# Substitutions in a nanobody against glucose-1-phosphate thymidylyltransferase

The target is glucose-1-phosphate thymidylyltransferase, possibly a single domain of it: MHESATIEPSVHIIGPAYIGPCAVIRHGAYIREFSWICGGALVGHASETKHSILLPGAKAPHFNYVGDSVLGPDVNLGAGVKLSNLRNDGGEVHTRIGGERVATGLRKFGAILGEGCQLGCNAVTNPGVVLGAECMVMPNTTVTGVHSSNSTIR

The starting nanobody is: QVQLVESGGGLVQPGGSLRLSCAASGSTLRYYVRGWYRQAPGKQRELVAHIFMNGLILYADSVKGRFTISRDNAKNTVYLQMNSLKPEDTAVYYCNEQDTRDWLIRLFGGEGYASWGQGTQVTVSS

Here is the predicted structure of the unmutated complex.
Amino acid sequence: MHESATIEPSVHIIGPAYIGPCAVIRHGAYIREFSWICGGALVGHASETKHSILLPGAKAPHFNYVGDSVLGPDVNLGAGVKLSNLRNDGGEVHTRIGGERVATGLRKFGAILGEGCQLGCNAVTNPGVVLGAECMVMPNTTVTGVHSSNSTIR
Amino acid sequence: QVQLVESGGGLVQPGGSLRLSCAASGSTLRYYVRGWYRQAPGKQRELVAHIFMNGLILYADSVKGRFTISRDNAKNTVYLQMNSLKPEDTAVYYCNEQDTRDWLIRLFGGEGYASWGQGTQVTVSS
Repeated sequence: MHESATIEPSVHIIGPAYIGPCAVIRHGAYIREFSWICGGALVGHASETKHSILLPGAKAPHFNYVGDSVLGPDVNLGAGVKLSNLRNDGGEVHTRIGGERVATGLRKFGAILGEGCQLGCNAVTNPGVVLGAECMVMPNTTVTGVHSSNSTIR
Repeated sequence: QVQLVESGGGLVQPGGSLRLSCAASGSTLRYYVRGWYRQAPGKQRELVAHIFMNGLILYADSVKGRFTISRDNAKNTVYLQMNSLKPEDTAVYYCNEQDTRDWLIRLFGGEGYASWGQGTQVTVSS
């Protein structure tokens, strides 16, 4: 944990975890194992992270679930956004990387969110979602699949 | 600047196993992705497996269930255990290291930086 990080009361951290310089962890956040909260990132009130990477400036500010996911720089999750990491049918999570279908080898994998993505309040991403840079997801939207940079998803 | 050295390649019969190693030395990235890629003659280099600094793993579908990526942080080494090898697994195998931001850039077709090893040949002959 970097000394310049701010950790508010009632935060619960289960190690191992990384909390970088100027990161902010707000009241009631739950930081579970293998969370990598990079410099200047924010995990806010009642947000939970698990086995995830929040790159610099990424924010999960209110009532978010971030599991088995990668959030690019300056991604913002609206209140109540959840990155689902488990398929309803219990099957393995697949996605596409560089046009190739890839398997995670696990029943849990969340989302990969490109730099600057803005997800509206109460949006949900299904397991394996990939968003390119600067995507906008409208509130209360269920996202599935892979979306190119600068997409608006509604 | 990181230097990556692959080892463990060779000739093996179908159904056999090999274990590849990728030792890193020098300065490594704090927010890295390490991966294995392969290139068969006349084909484009393709992803085999990635491992992120936090242990998150991705596999190509063609190798899932047969290949296992792992690492030993004390030795700064990433491994690829390859089981149930098939002739179509024949290729030069490369390891690499990328900053996670550069990995994201390259994922979406941009120009991101990566450090590459020299490669090790794996040949599966029927």

All structures and binding effects here are model predictions, and experiments might show something different. Numbering is sequential along each chain rather than by an antibody scheme, and residues belong to the nanobody unless marked as the target's.

The site is a spread of strands and loops with much nonpolar surface. Tyr31 of CDR1 lies against target Tyr18, Trp36 and Cys38. CDR2 covers target Trp36, Ile53, Val70 and Phe109, while CDR3 reaches target Leu55, Ile97, Ile112 and the stretch from Val130 to Gly132. The framework adds salt bridges, from Asp61 to target Arg101 and from Lys64 to target Glu92. Each variant is built on the incumbent, the best design so far.

## Tyr31Glu/Met53Asn

Tyr31Glu/Met53Asn is predicted to weaken binding greatly. In the starting design, Tyr31 hydrogen-bonds to target Tyr18, and Met53 rests on target Trp36 and Ile53. The variant has no reliable pose, so its contacts cannot be read. Two polar replacements may leave target Trp36 poorly covered.

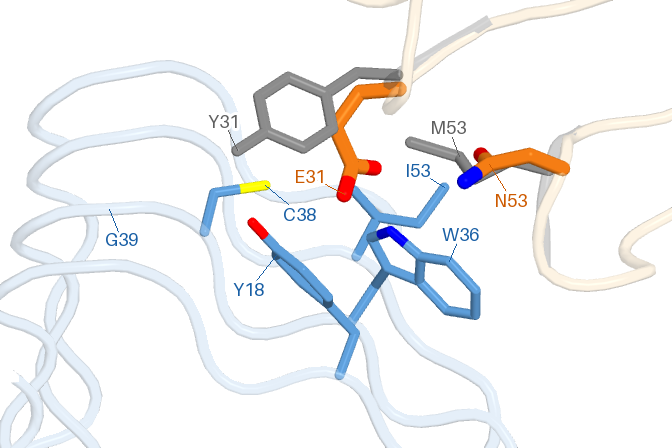
Tyr31Glu/Met53Asn is overlaid on the earlier pose, with old side chains gray, new ones orange and target residues, including Tyr18, Trp36 and Ile53, blue. These views use one predicted model apiece and draw its polar contacts as dashes; the text goes by what most predictions agree on, which may be fewer bonds.

## Leu107Ile/Phe108Thr

With Leu107Ile/Phe108Thr, predicted affinity rises, and this variant becomes the incumbent. Leu107 touches only target Ile97, whereas Ile107 also reaches target Ile112 and makes a main-chain hydrogen bond with target Gly98. Thr108 gives up the phenyl ring's contacts with target Val130 and Leu131, keeping only target Gly132. Elsewhere, Tyr31 picks up target Pro56. CDR3 may simply seat better, though neither substitution can take the credit alone.

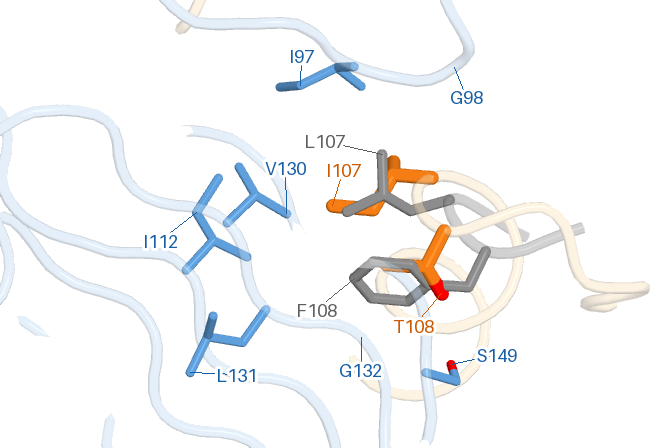
Leu107Ile/Phe108Thr is shown with target Ile97, Gly98, Ile112 and Val130 to Gly132.

## Leu58Trp/Arg101Leu

Leu58Trp/Arg101Leu scores far below the incumbent. Leu58 sits among target Ile97, Thr104 and Phe109, and the nanobody's Arg101 leans on target Pro73. The model cannot place the variant with confidence. An indole may be too bulky at 58, but losing the arginine could also matter.

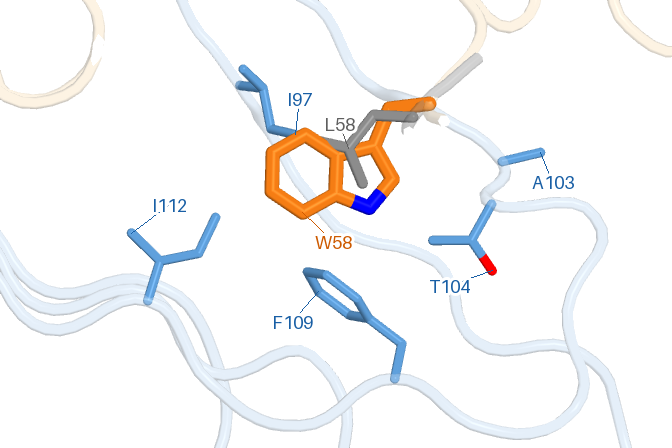
Leu58Trp is shown among target Ile97, Thr104, Phe109 and Ile112.

## Glu111Arg

Glu111Arg is predicted to be damaging. Neither side chain at this CDR3 position contacts the target steadily, yet the main-chain bond from Ile107 to target Gly98 disappears. The charge reversal may act indirectly on the loop; direct contacts do not explain the result.

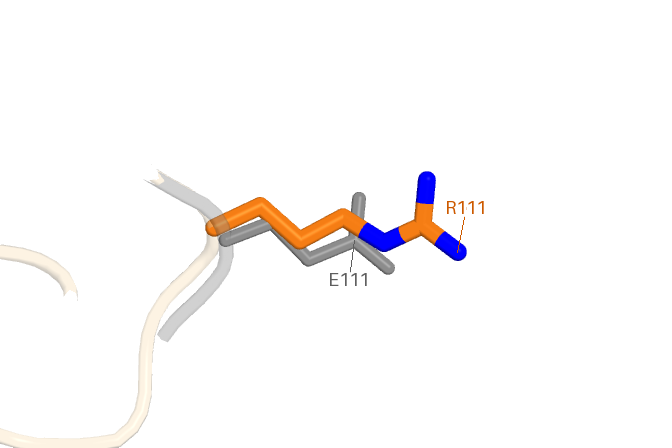
Glu111Arg is shown with no target residue near enough to draw.

## Phe52Arg/Thr100Gln

For Phe52Arg/Thr100Gln, predicted affinity falls steeply. Phe52 normally meets target Ile53 and Val70, and Thr100 meets target Leu55. No dependable pose emerges for the variant. These aliphatic partners offer nothing to offset a buried charge, which makes the arginine a plausible but unproven cause.

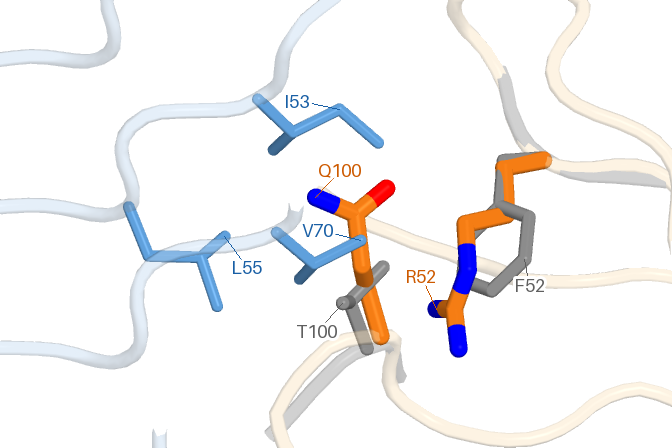
Phe52Arg/Thr100Gln is overlaid on the earlier pose beside target Ile53, Leu55 and Val70.

## Leu58Met

Leu58Met is predicted to be tolerated, scoring about level with the incumbent, which stays. Methionine keeps target Ile97 and Phe109 and trades target Thr104 for Ile112, while Ile107 loses its bond to target Gly98. A flexible nonpolar side chain of similar size seems to do leucine's job.

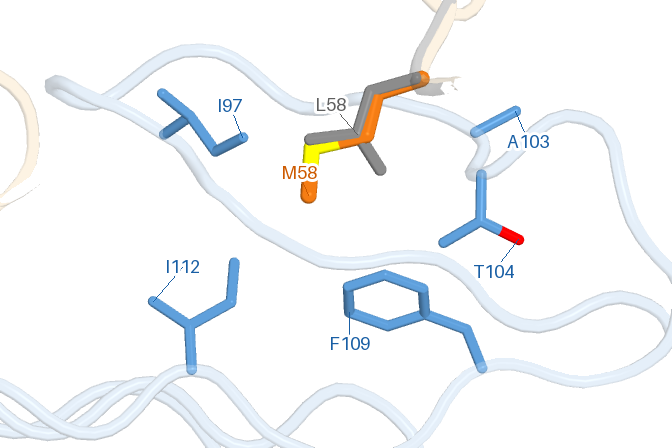
Leu58Met is shown with target Ile97, Thr104, Phe109 and Ile112.

## Tyr31Phe/Leu104Phe

Tyr31Phe/Leu104Phe is much less likely to bind, by the model. In the incumbent, Tyr31 touches target Cys38, Leu55 and Pro56 and hydrogen-bonds to the backbone of target Gly39, while Leu104 contacts target Val70. The variant removes a hydroxyl at one site and adds bulk at the other. Its placement is uncertain, and either change could be responsible.

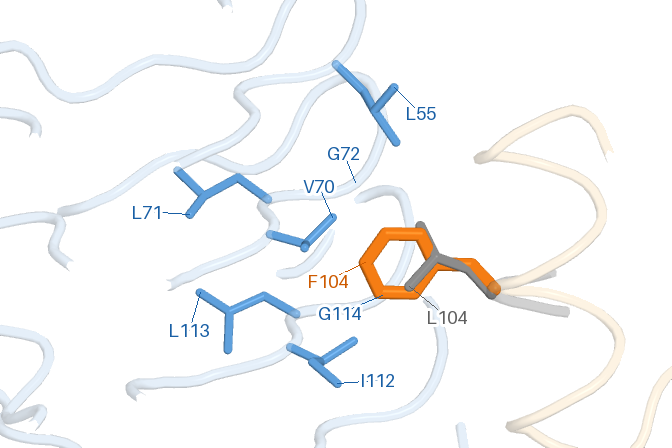
Leu104Phe is shown near target Leu55, Val70, Ile112 and Gly114.

## Tyr59Leu/Leu104Tyr

Tyr59Leu/Leu104Tyr is predicted to be severely damaging, and it yields no trustworthy pose. Tyr59 pairs with target Ala103 through its main chain, which leucine could in principle also do. Suspicion therefore leans toward the aromatic ring replacing Leu104 beside target Val70.

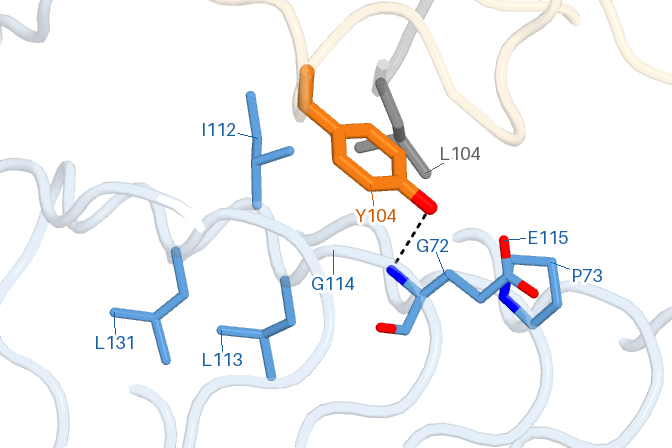
Leu104Tyr is shown near target Pro73, Ile112, Gly114 and Glu115.

## Phe52Pro/Thr108Ile

Phe52Pro/Thr108Ile brings a large drop in predicted affinity. It replaces the ring lying on target Ile53 and Val70 and enlarges the residue beside target Gly132. Proline lacks an amide hydrogen and could distort CDR2, but without a settled pose or separate substitutions that remains conjecture.

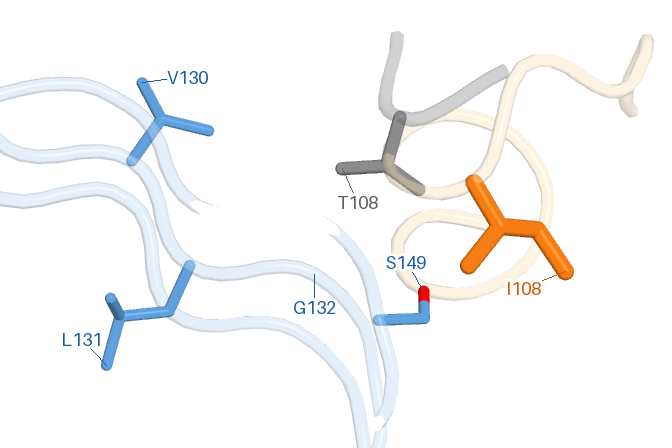
Thr108Ile is overlaid on the earlier pose by target Val130, Leu131, Gly132 and Ser149.

## Leu58Asn

Leu58Asn scores far below the incumbent, and the model finds no convincing way to dock it. Asparagine is close to leucine in size, but would bring a polar amide against target Ile97 and Phe109. Since methionine is tolerated, nonpolar character appears to be what this position needs.

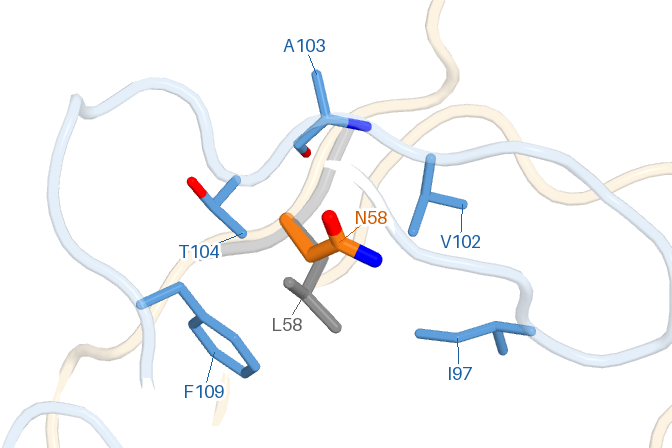
Leu58Asn is overlaid on the earlier pose among target Ile97, Thr104 and Phe109.

## Tyr59Glu/Leu104Phe

Tyr59Glu/Leu104Phe is predicted to weaken binding sharply. The pose is too uncertain to tell whether the backbone pairing with target Ala103 or the contact with target Val70 survives. An aromatic residue at 104 is again involved, although the new charge at 59 could contribute.

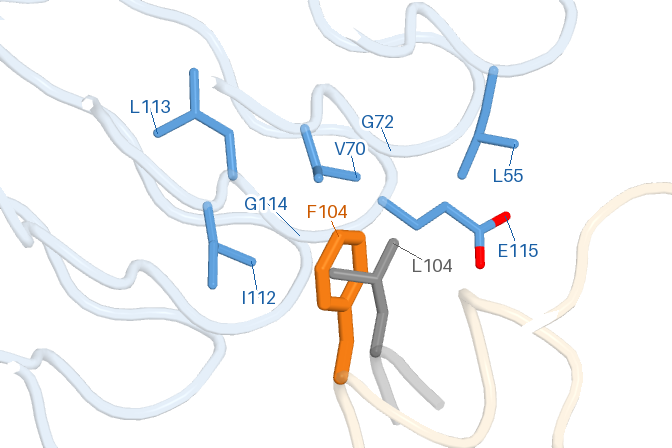
Leu104Phe is shown with target Leu55, Val70, Ile112 and Glu115.

## Phe52Leu

Phe52Leu is predicted to strengthen binding and is carried forward. Leucine keeps the contact with target Ile53 and releases target Val70, which Trp103 now takes up. Tyr59 also gains a contact with target Gly105. A smaller side chain that stays nonpolar may let its neighbours settle onto the target, without arginine's charge or proline's backbone constraint.

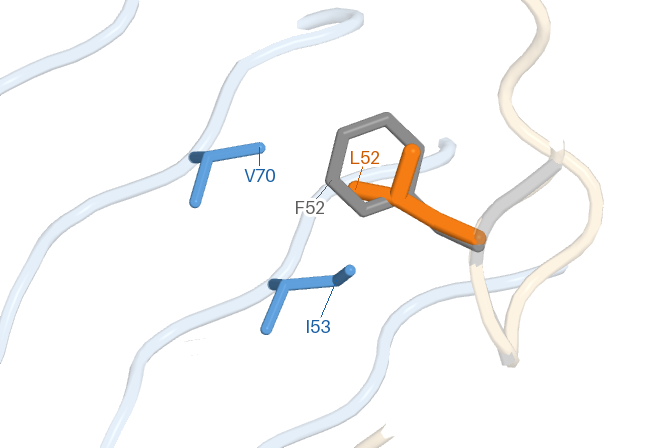
Phe52Leu is shown beside target Ile53 and Val70.

## Leu104Trp

Leu104Trp makes the nanobody far less likely to bind, by the model. Leucine's contact with target Val70 gives way to an unresolved pose. Here the change at 104 stands alone, and together with the phenylalanine and tyrosine variants it suggests too little room for an aromatic ring.

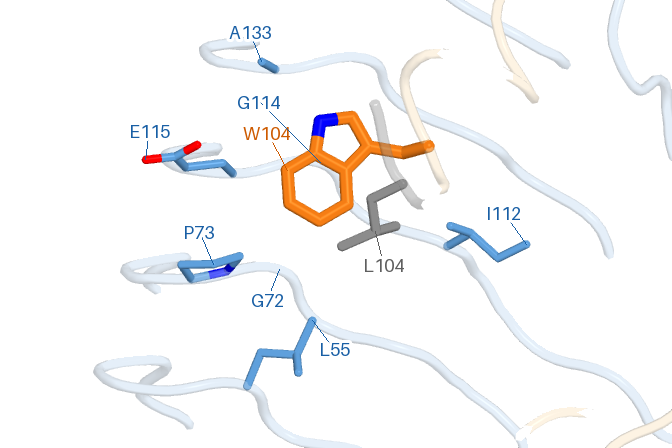
Leu104Trp is shown near target Leu55, Pro73, Ile112 and Gly114.

## Tyr31Glu/Met53Ser

With Tyr31Glu/Met53Ser, predicted affinity falls a long way. The incumbent's Tyr31 touches target Cys38 and Pro56, and Met53 covers target Trp36 and Ile53; the variant cannot be reliably positioned. Serine, like asparagine, is probably too short and polar to replace methionine there, but both come paired with Glu31.

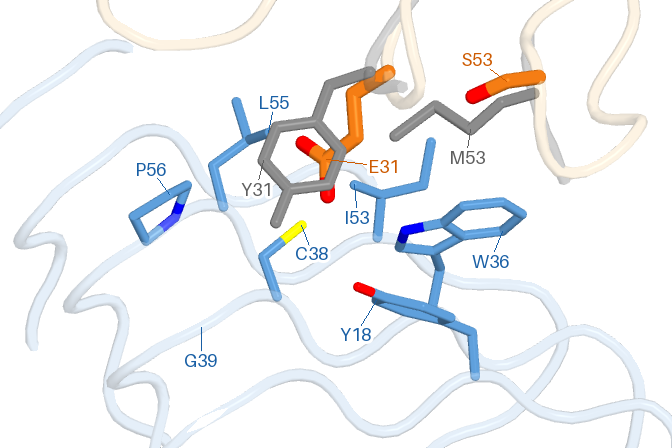
Tyr31Glu/Met53Ser is overlaid on the earlier pose with target Trp36, Cys38, Ile53 and Pro56.

## Tyr31Glu/Ile57Leu

Tyr31Glu/Ile57Leu is predicted to be highly damaging, leaving no credible pose. Besides removing the ring from target Cys38 and Pro56, it alters a residue whose main chain bonds to target Gly105. Beta-branched isoleucine may help hold that backbone extended, though the contacts cannot apportion the loss.

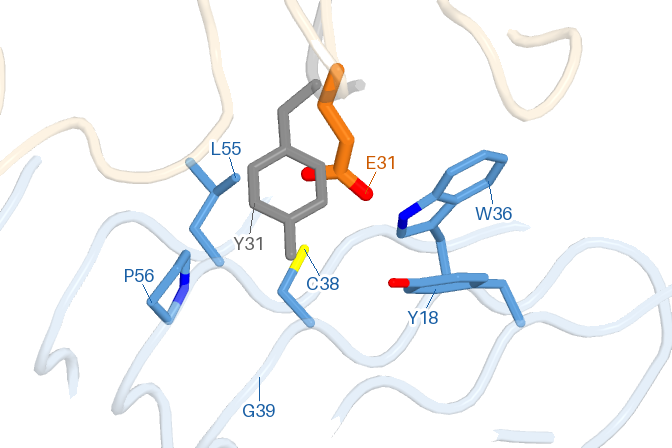
Tyr31Glu is overlaid on the earlier pose near target Tyr18, Trp36, Cys38 and Pro56.

## Tyr31Glu/Ile105Arg

Tyr31Glu/Ile105Arg is predicted to be advantageous and becomes the incumbent. Glu31 keeps target Cys38, loses target Pro56 and accepts a hydrogen bond from target Trp36, against which Arg30 now rests. Ile105 has no steady contact, and Arg105 only grazes target Glu115. The bond from Ile107 to target Gly98 is lost, so it is evidently dispensable.

Glutamate can therefore fit at 31. Its earlier partners at 53 and 57 may explain those losses, or Arg105 may compensate for a cost of Glu31; no variant separates these readings.

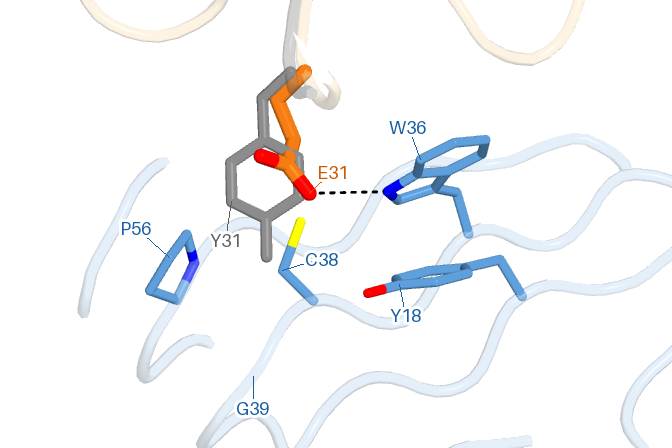
Tyr31Glu is shown with target Tyr18, Trp36, Cys38 and Pro56.

## Tyr59Arg

Tyr59Arg leaves predicted affinity essentially unchanged and is not kept. Arginine preserves the main-chain bond to target Ala103, consistent with a contact that depends little on the side chain. Arg105 gains a salt bridge to target Glu115, with no evident net benefit.

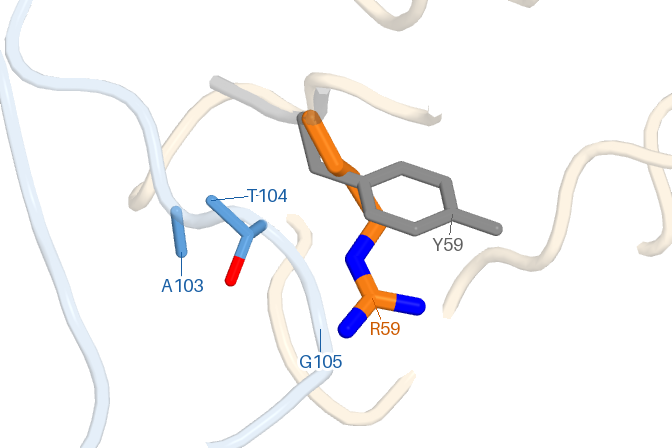
Tyr59Arg is shown alongside target Ala103, Thr104 and Gly105.

## Leu56Glu/Ile107Thr

Leu56Glu/Ile107Thr scores far below the incumbent and has no well-defined pose. Leu56 lies against target His51, Asp68 and Phe109, so glutamate would put one carboxylate near another. Threonine at 107 would also offer less nonpolar surface to target Ile97 and Ile112. Either effect, or both, could account for the drop.

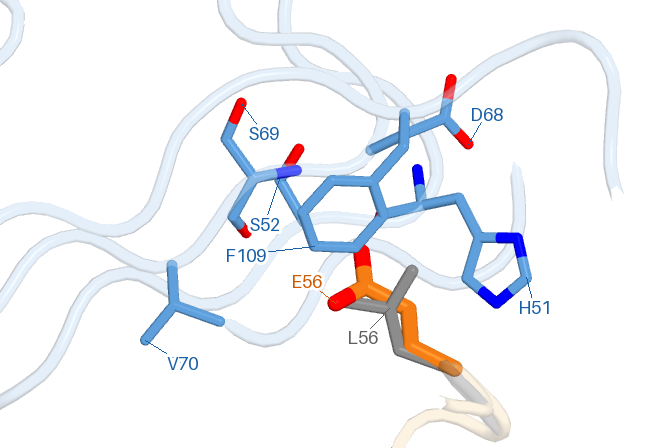
Leu56Glu is overlaid on the earlier pose by target His51, Asp68 and Phe109.

## Tyr31Glu/Phe52Leu/Ile105Arg/Leu107Ile/Phe108Thr

The best design overall carries these five substitutions. It has a confidently modelled interface and is predicted to bind far better than the start.

Its sequence is: QVQLVESGGGLVQPGGSLRLSCAASGSTLREYVRGWYRQAPGKQRELVAHILMNGLILYADSVKGRFTISRDNAKNTVYLQMNSLKPEDTAVYYCNEQDTRDWLRRITGGEGYASWGQGTQVTVSS

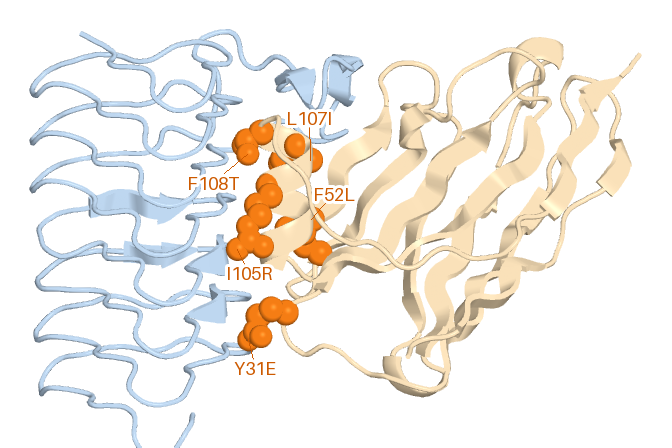
The whole final complex is shown with the target pale blue, the nanobody pale orange and side chains that differ from the start as orange spheres.

## What the target wants from a binder

The predictions favor medium-sized nonpolar side chains through the middle of the interface. Single substitutions support leucine over phenylalanine at 52, against target Ile53; leucine or methionine at 58, against target Phe109; and leucine over tryptophan at 104. Paired substitutions suggest, less firmly, keeping Met53 on target Trp36, Leu56 on target Phe109 and isoleucine at 57. They also favor Ile107, on target Ile97 and Ile112, together with a small Thr108.

Polar contacts surround this core. Glu31, favored in combination with Arg105, hydrogen-bonds to target Trp36, and position 59 pairs with the target backbone as either tyrosine or arginine. Asn54 supplies hydrogen bonds and Asp61 and Lys64 supply salt bridges in both the starting and final models, though their importance is untested.

The predictions argue most directly against a polar amide at 58, a bulky aromatic at 104 and arginine at 111. With less certainty, they also disfavor arginine or proline at 52, short polar residues at 53, and an acid at 56 facing target Asp68.